# Design review: a minibinder for a human kinase domain

The target is the protein kinase domain of human membrane-associated tyrosine- and threonine-specific cdc2-inhibitory kinase.

Target sequence: FQRLSRLGHGSYGEVFKVRSKEDGRLYAVKRSMSPFRGPKDRARKLAEVGSHEKVGQHPCCVRLEQAWEEGGILYLQTELCGPSLQQHCEAWGASLPEAQVWGYLRDTLLALAHLHSQGLVHLDVKPANIFLGPRGRCKLGDFGLLVELGTAGAGEVQEGDPRYMAPELLQGSYGTAADVFSLGLTILEVACNMELPHGGEGWQQLRQGYLPPEFTAGLSSELRSVLVMMLEPDPKLRATAEALLALPVL

Starting binder sequence: GFRRRKPSIVIIRYEDEYGDIIYEPRDITDMTDEEIREYVIEFGKNKKNFIVLYAAKYYTLEELEK

Predicted complex (target, then binder):
Amino acid sequence: FQRLSRLGHGSYGEVFKVRSKEDGRLYAVKRSMSPFRGPKDRARKLAEVGSHEKVGQHPCCVRLEQAWEEGGILYLQTELCGPSLQQHCEAWGASLPEAQVWGYLRDTLLALAHLHSQGLVHLDVKPANIFLGPRGRCKLGDFGLLVELGTAGAGEVQEGDPRYMAPELLQGSYGTAADVFSLGLTILEVACNMELPHGGEGWQQLRQGYLPPEFTAGLSSELRSVLVMMLEPDPKLRATAEALLALPVL
Amino acid sequence: GFRRRKPSIVIIRYEDEYGDIIYEPRDITDMTDEEIREYVIEFGKNKKNFIVLYAAKYYTLEELEK
Repeated sequence: FQRLSRLGHGSYGEVFKVRSKEDGRLYAVKRSMSPFRGPKDRARKLAEVGSHEKVGQHPCCVRLEQAWEEGGILYLQTELCGPSLQQHCEAWGASLPEAQVWGYLRDTLLALAHLHSQGLVHLDVKPANIFLGPRGRCKLGDFGLLVELGTAGAGEVQEGDPRYMAPELLQGSYGTAADVFSLGLTILEVACNMELPHGGEGWQQLRQGYLPPEFTAGLSSELRSVLVMMLEPDPKLRATAEALLALPVL
Repeated sequence: GFRRRKPSIVIIRYEDEYGDIIYEPRDITDMTDEEIREYVIEFGKNKKNFIVLYAAKYYTLEELEK
């Protein structure tokens, strides 16, 4: 590879934009911050590679090209996408036009329907993990917390970002409905230019079916209705990704 | 309570020497509008198909230089 620039960094490590010497194409390469801290840590990090393999190929899911280890560091090469939805909103600095929001909602629901049909739960749906492409399309990525239902014990599931967490996860109740809730908050955030709380009263209100009127008064009735279905506090009553995709507005 | 987001980055879009479309986010948290303008103009001088996304609008280099 020819390393071109750094796309991001944090406690996970670094992501670089690279050009492959084999095919001349651009890719993203993520590497861990430090060598594995032991066999358990290595197995946990390698689980992300396995998750990508389970997801397979889908137009609305970020594709893993290859993964390798070198010096105890895990490297993941994925397709290069445009900016994240989070970066887009940080630059936009206002409510996104609903035409854009509907497109991102539809594509991310397609990704979720694909995962959920295979018994997979993403568990970290948020604007930072949704990547924009051409013509208003997007892809869901970052499968580092993804679990397969029926094979993961409750104690083995890592918590996602608390700003987007479904309420039932606090009681250890894991299911595909959790991703729909997190997407609901993602869409609320970007459609209403609303910073989500990490905890406290606001956090509780959003999980009790409350939509702050100061922020949501400008929503179309159609988008508001979809958000209410996605943010239903009871996971058993919450709309599925498949059911949402069957709605006329989507 | 709940708060509204203000612009905290610009996203610079341009075509590189290989014809690929490049997106580069840049942190502007501590910059004035004039500092932002000067920064993106300098960045865009030798770039093809240069566009900047900031504050709910896309800017060409020509628009920034006026």

All structures and effects on binding described here are computed predictions, not measurements.

## 1. Binder positions 25 and 36

The first mutant has glutamate in place of Pro25, which rests against target Gln87, and valine in place of Ile36, a helix residue with no steady target contact. It ranks lower than the starting design, which remains the running best.

Glu25 hydrogen-bonds to target Gln87 but lies near the negative charge of target Glu90. Repulsion or altered helix packing could be responsible, and the two cannot be separated here.

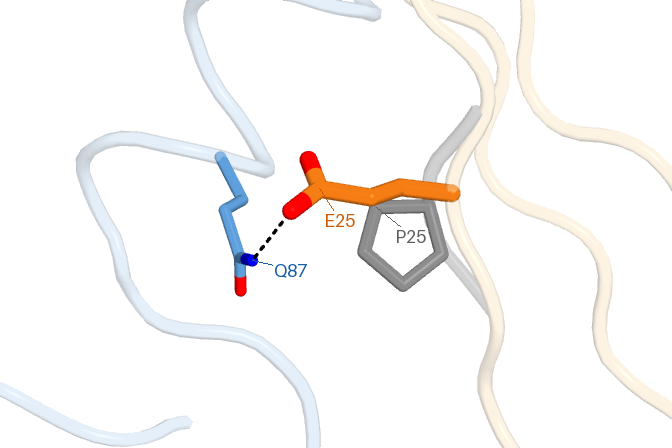
Glutamate in place of Pro25 beside target Gln87, with the old side chain gray, the new one orange and the target blue. Here and below, any dashes link polar atoms that lie close in one sampled model; the discussion ignores those that don't recur across predictions.

## 2. Binder positions 5 and 7

Serine goes in place of Arg5, and leucine in place of Pro7. Arg5 lies against target Cys89 and Glu90, forms a salt bridge with Glu189 and hydrogen-bonds through its backbone to Asn193. Pro7, in the same N-terminal loop, touches target Gly93. The calculation disfavors the pair, and neither is kept.

Ser5 bonds to target Asn193 and Met194, while Leu7 meets target Ala91. The new contacts probably cannot replace arginine's charge and reach.

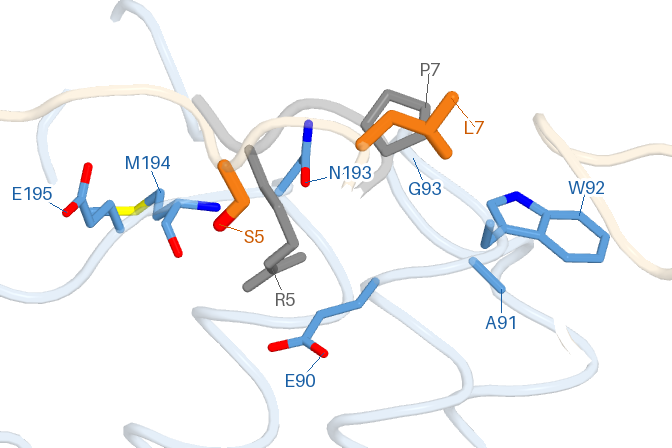
Serine in place of Arg5 and leucine in place of Pro7, with target Glu90 to Gly93 and Asn193 to Glu195.

## 3. Binder positions 7 and 25

This mutant combines valine in place of Pro7 with glutamate in place of Pro25. The prolines touch target Gly93 and Gln87, respectively. It ranks slightly higher and becomes the running best.

Val7 sits against target Ala91, and Glu25 again bonds to target Gln87. A small hydrophobic contact may help, but Glu25 also appears in the disfavored first mutant, so its own contribution is unclear.

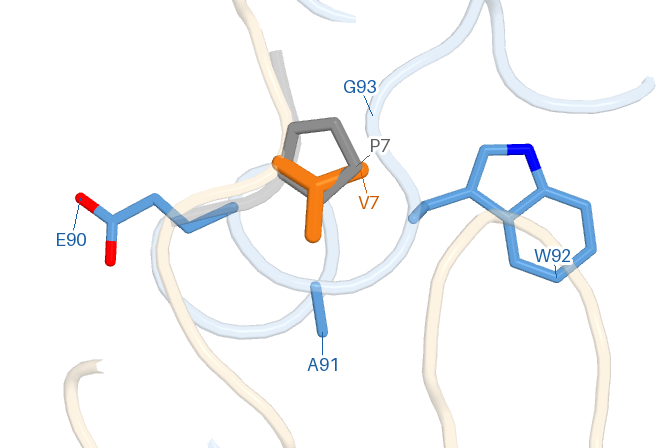
Valine in place of Pro7, with target Glu90, Ala91, Trp92 and Gly93.

## 4. Binder position 4

Lysine stands in place of Arg4, a loop residue that leans on target Phe215 and hydrogen-bonds to the backbone of Glu214. The substitution is predicted to destabilize the complex and is dropped.

Lys4 still touches target Phe215, but the hydrogen bond disappears, as does the contact of binder Tyr58 with target Trp92. Positive charge alone seems insufficient; arginine's broad guanidinium group probably reaches the target backbone better.

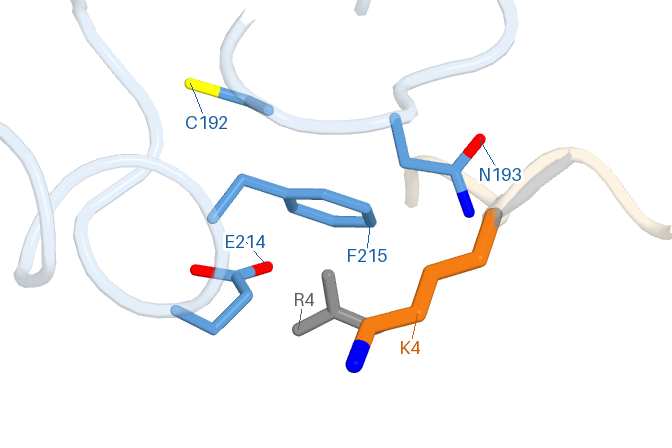
Lysine in place of Arg4, with target Cys192, Asn193, Glu214 and Phe215.

## 5. Binder positions 7 and 23

Proline returns in place of Val7, which touches target Ala91, and glutamate goes in place of Tyr23, a second-strand residue covering target Gly82 and Pro83. The mutant ranks far lower and is discarded.

No reliable bound arrangement emerges. Since the starting design accommodates Pro7, suspicion falls on exchanging a flat aromatic ring for a charge against the target's glycine and proline.

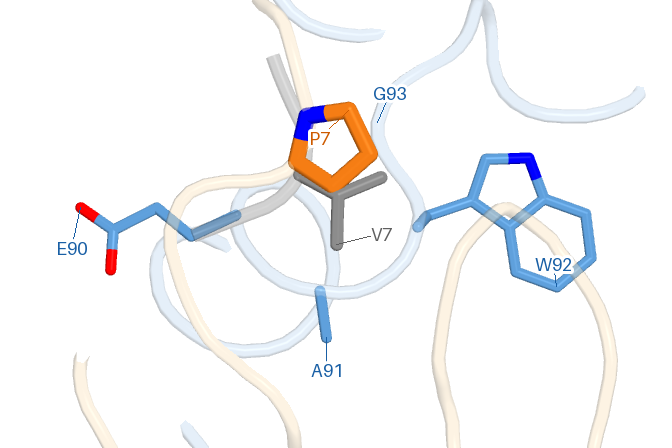
Proline in place of Val7, with target Glu90 to Gly93.

## 6. Binder positions 4 and 23

The substitutions are serine in place of Arg4, which engages target Glu214 and Phe215, and valine in place of Tyr23, which lies over target Gly82 and Pro83. They are strongly disfavored by the calculation, so the running best stands.

The binder cannot be placed with confidence. Shortening both side chains plausibly removes two separate anchors, though their individual costs are unknown.

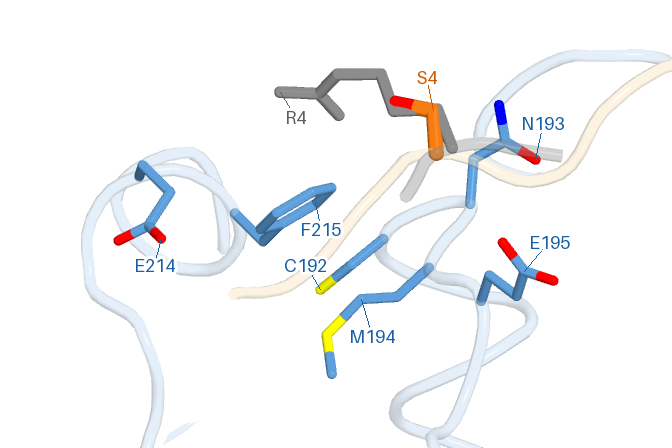
Serine in place of Arg4, with target Cys192 to Glu195, Glu214 and Phe215.

## 7. Binder position 55

Here serine is in place of Ala55, a loop residue whose backbone hydrogen-bonds to that of target Ala91. The ranking is essentially unchanged, and alanine stays.

Ser55 preserves the bond, and binder Leu53 gains a contact with target His88. A main-chain interaction can presumably accept either small side chain.

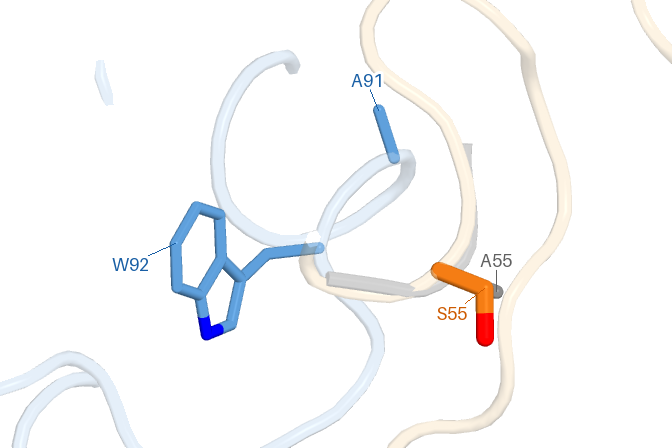
Serine in place of Ala55, with target Ala91 and Trp92.

## 8. Binder positions 4 and 7

Proline in place of Arg4 accompanies lysine in place of Val7. The arginine contacts target Glu214 and Phe215, and the valine target Ala91. This mutant is predicted to destabilize the complex greatly and is set aside.

Lys7 forms a salt bridge with target Glu90, while Pro4 retains only target Phe215. Binder Arg5 finds new hydrogen bonds but loses its salt bridge to target Glu189, and binder Ser8 loses its backbone bond to target Glu90. The loop appears to rearrange at a cost that the new charge pair cannot repay.

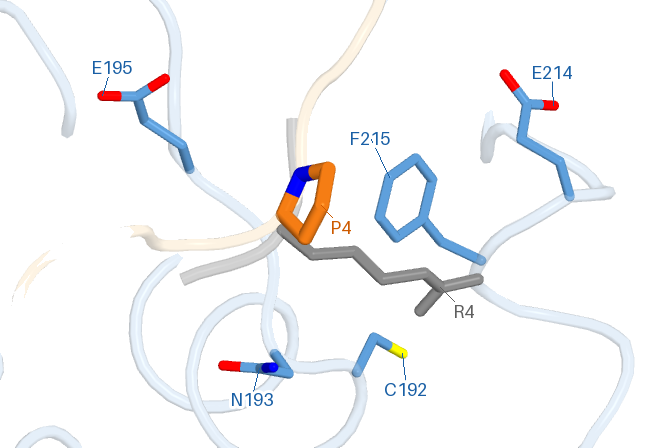
Proline in place of Arg4, with target Cys192, Asn193, Glu195, Glu214 and Phe215.

## 9. Binder position 24

Aspartate goes in place of Glu24, which forms a salt bridge from the second strand to target Lys17. The calculation shows no clear preference, and glutamate is retained.

Asp24 makes the same salt bridge, suggesting that either length of acidic side chain serves. Binder Arg5 loses its contact with target Glu90 without evident penalty.

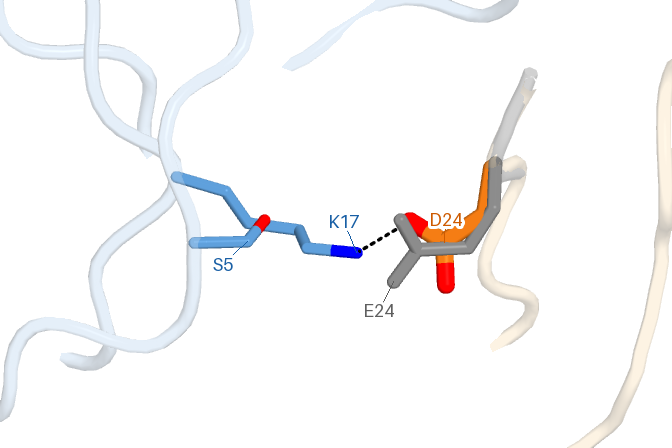
Aspartate in place of Glu24, with target Ser5 and Lys17.

## 10. Binder positions 5 and 22

This mutant carries serine in place of Arg5, the partner of target Cys89, Glu90, Glu189 and Asn193, and tyrosine in place of Ile22, which only grazes target Lys17 and Leu26. It ranks far below the running best and is not kept.

Its placement is too uncertain to interpret. Both Ser5 mutants fare poorly, which points toward the missing arginine, although tyrosine's bulk may add to the cost.

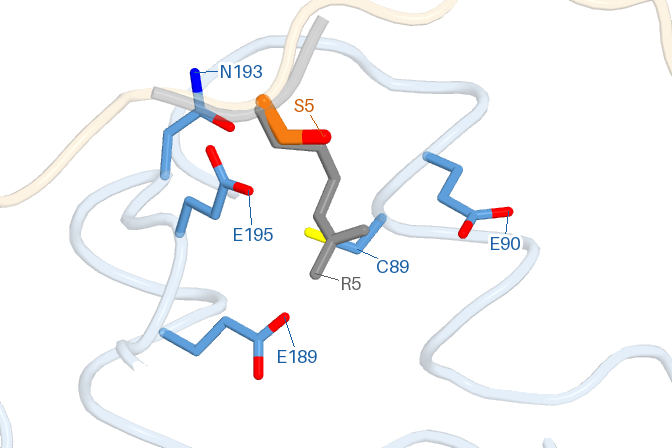
Serine in place of Arg5, with target Cys89, Glu90, Glu189, Asn193 and Glu195.

## 11. Binder position 8

Tyrosine stands in place of Ser8, whose backbone pairs with that of target Glu90. The calculation heavily disfavors this single substitution, and serine stays.

There is no dependable model of the new contacts. A large ring may simply not fit where the two main chains approach so closely.

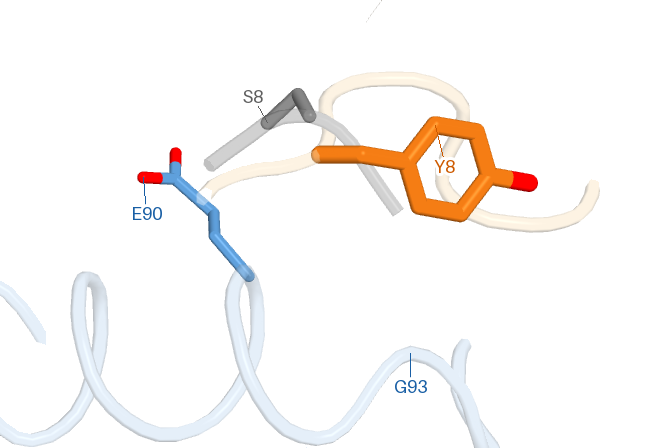
Tyrosine in place of Ser8, with target Glu90 and Gly93.

## 12. Binder position 53

Threonine goes in place of Leu53, a third-strand residue resting on target Ala91 and Trp92. It is predicted to stabilize the complex and joins the running best.

Thr53 touches the same residues, so the contacts do not explain the gain. One possibility is that beta-branched threonine better supports the strand.

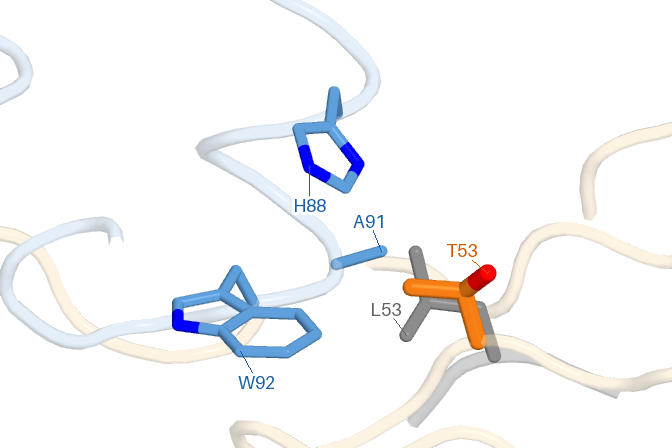
Threonine in place of Leu53, with target His88, Ala91 and Trp92.

## 13. Binder positions 57 and 58

The fourth strand receives phenylalanine in place of Lys57, which brushes target Trp92, and histidine in place of Tyr58, which sits against that tryptophan. The mutant ranks lower, and both substitutions are dropped.

His58 still meets target Trp92, while Phe57 hardly reaches it. Binder Ile9 gains a backbone bond to target Glu90, but binder Thr53 loses touch with target Ala91 and Trp92. Looser packing around the tryptophan is a plausible cause.

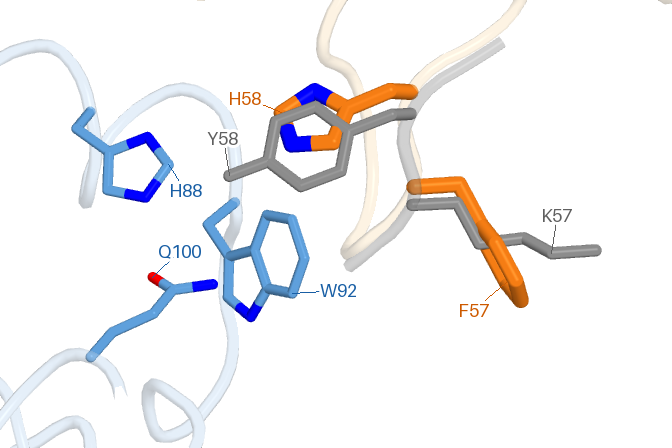
Histidine in place of Tyr58 and phenylalanine in place of Lys57, with target His88, Trp92 and Gln100.

## 14. Binder positions 12 and 36

Leucine in place of Ile12, in the first strand, comes with valine in place of Ile36, in the helix. Neither isoleucine contacts the target steadily. The pair is slightly favored by the calculation and is carried forward.

The new residues also lack steady target contacts, so any benefit may arise within the binder's fold. Val36 appears in the disfavored first mutant too, and neither substitution can be credited alone.

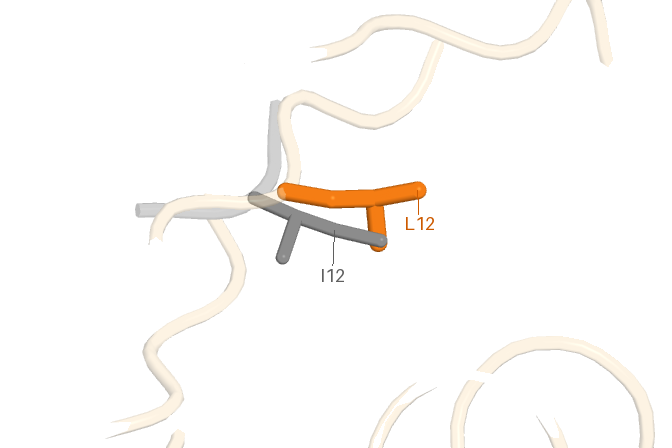
Leucine in place of Ile12, with no target residue near enough to show.

## 15. Binder position 40

Alanine is in place of Val40, another helix residue without a lasting target contact. The mutant ranks about level with the running best and is not adopted.

Ala40 likewise stays out of the interface, which may explain the tolerance. Added packing of binder Arg3 and Arg5 against target Glu195 and Glu189, respectively, brings no clear advantage.

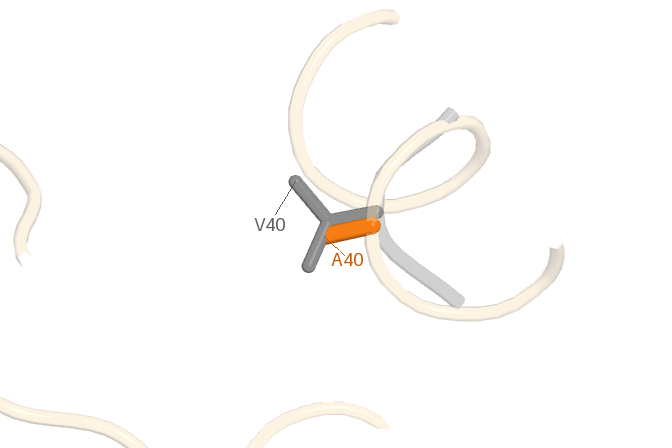
Alanine in place of Val40, with no target residue within drawing range.

## 16. Binder positions 2 and 5

Serine goes in place of Phe2, and histidine in place of Arg5. Phe2 nestles among target Met194, Pro197, Gly202, Leu206, Pro212 and Phe215, while Arg5 engages target Cys89, Glu90, Glu189 and Asn193. A large destabilization is predicted, and the running best is unchanged.

No trustworthy binding mode results. Losing both a hydrophobic anchor and a salt-bridging arginine is the likely reason, though their shares are unresolved.

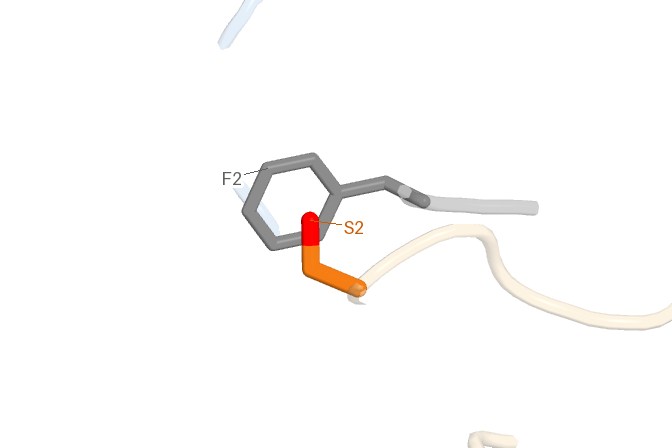
Serine in place of Phe2, with the old binder overlaid on the new pose and no target residue close enough to draw.

## The best design and what the target wants

The best design is mutant 14, which differs from the start by Val7, Leu12, Glu25, Val36 and Thr53. It ranks far higher than the starting design, and its interface is predicted with confidence.

Final binder sequence: GFRRRKVSIVILRYEDEYGDIIYEERDITDMTDEEVREYVIEFGKNKKNFIVTYAAKYYTLEELEK

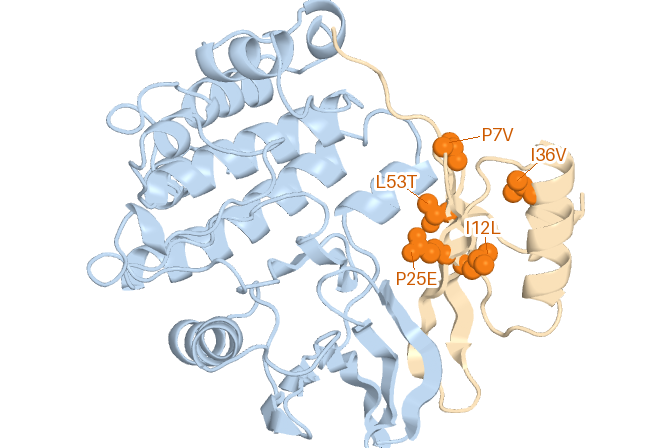
The final complex, with the target pale blue, the binder pale orange and side chains that differ from the start as orange spheres.

The predictions favor a binder whose N-terminal loop offers Phe2 to the target's hydrophobic pocket, Arg4 to target Glu214 and Phe215, and Arg5 to target Glu189. Of these, only Arg4 is tested alone, and even lysine falls short there. Small side chains suit binder positions 8 and 55, whose backbones bond to target Glu90 and Ala91.

Along the strands, the favored design keeps nonpolar Ile9 and Ile11 against target Gln87 and Ala91, and aromatic Tyr23 over target Gly82 and Pro83. Binder Thr53, preferred to leucine, joins Tyr58 against target Trp92. Binder Asp16 and Asp20 pair with target Arg19, although they, like Ile9 and Ile11, are never varied.

The predictions tolerate aspartate at binder position 24, alanine at 40 and serine at 55. They argue against a bulky ring at position 8, against replacing Lys57 and Tyr58 with phenylalanine and histidine, and against combinations that remove Phe2, Arg4, Arg5 or Tyr23.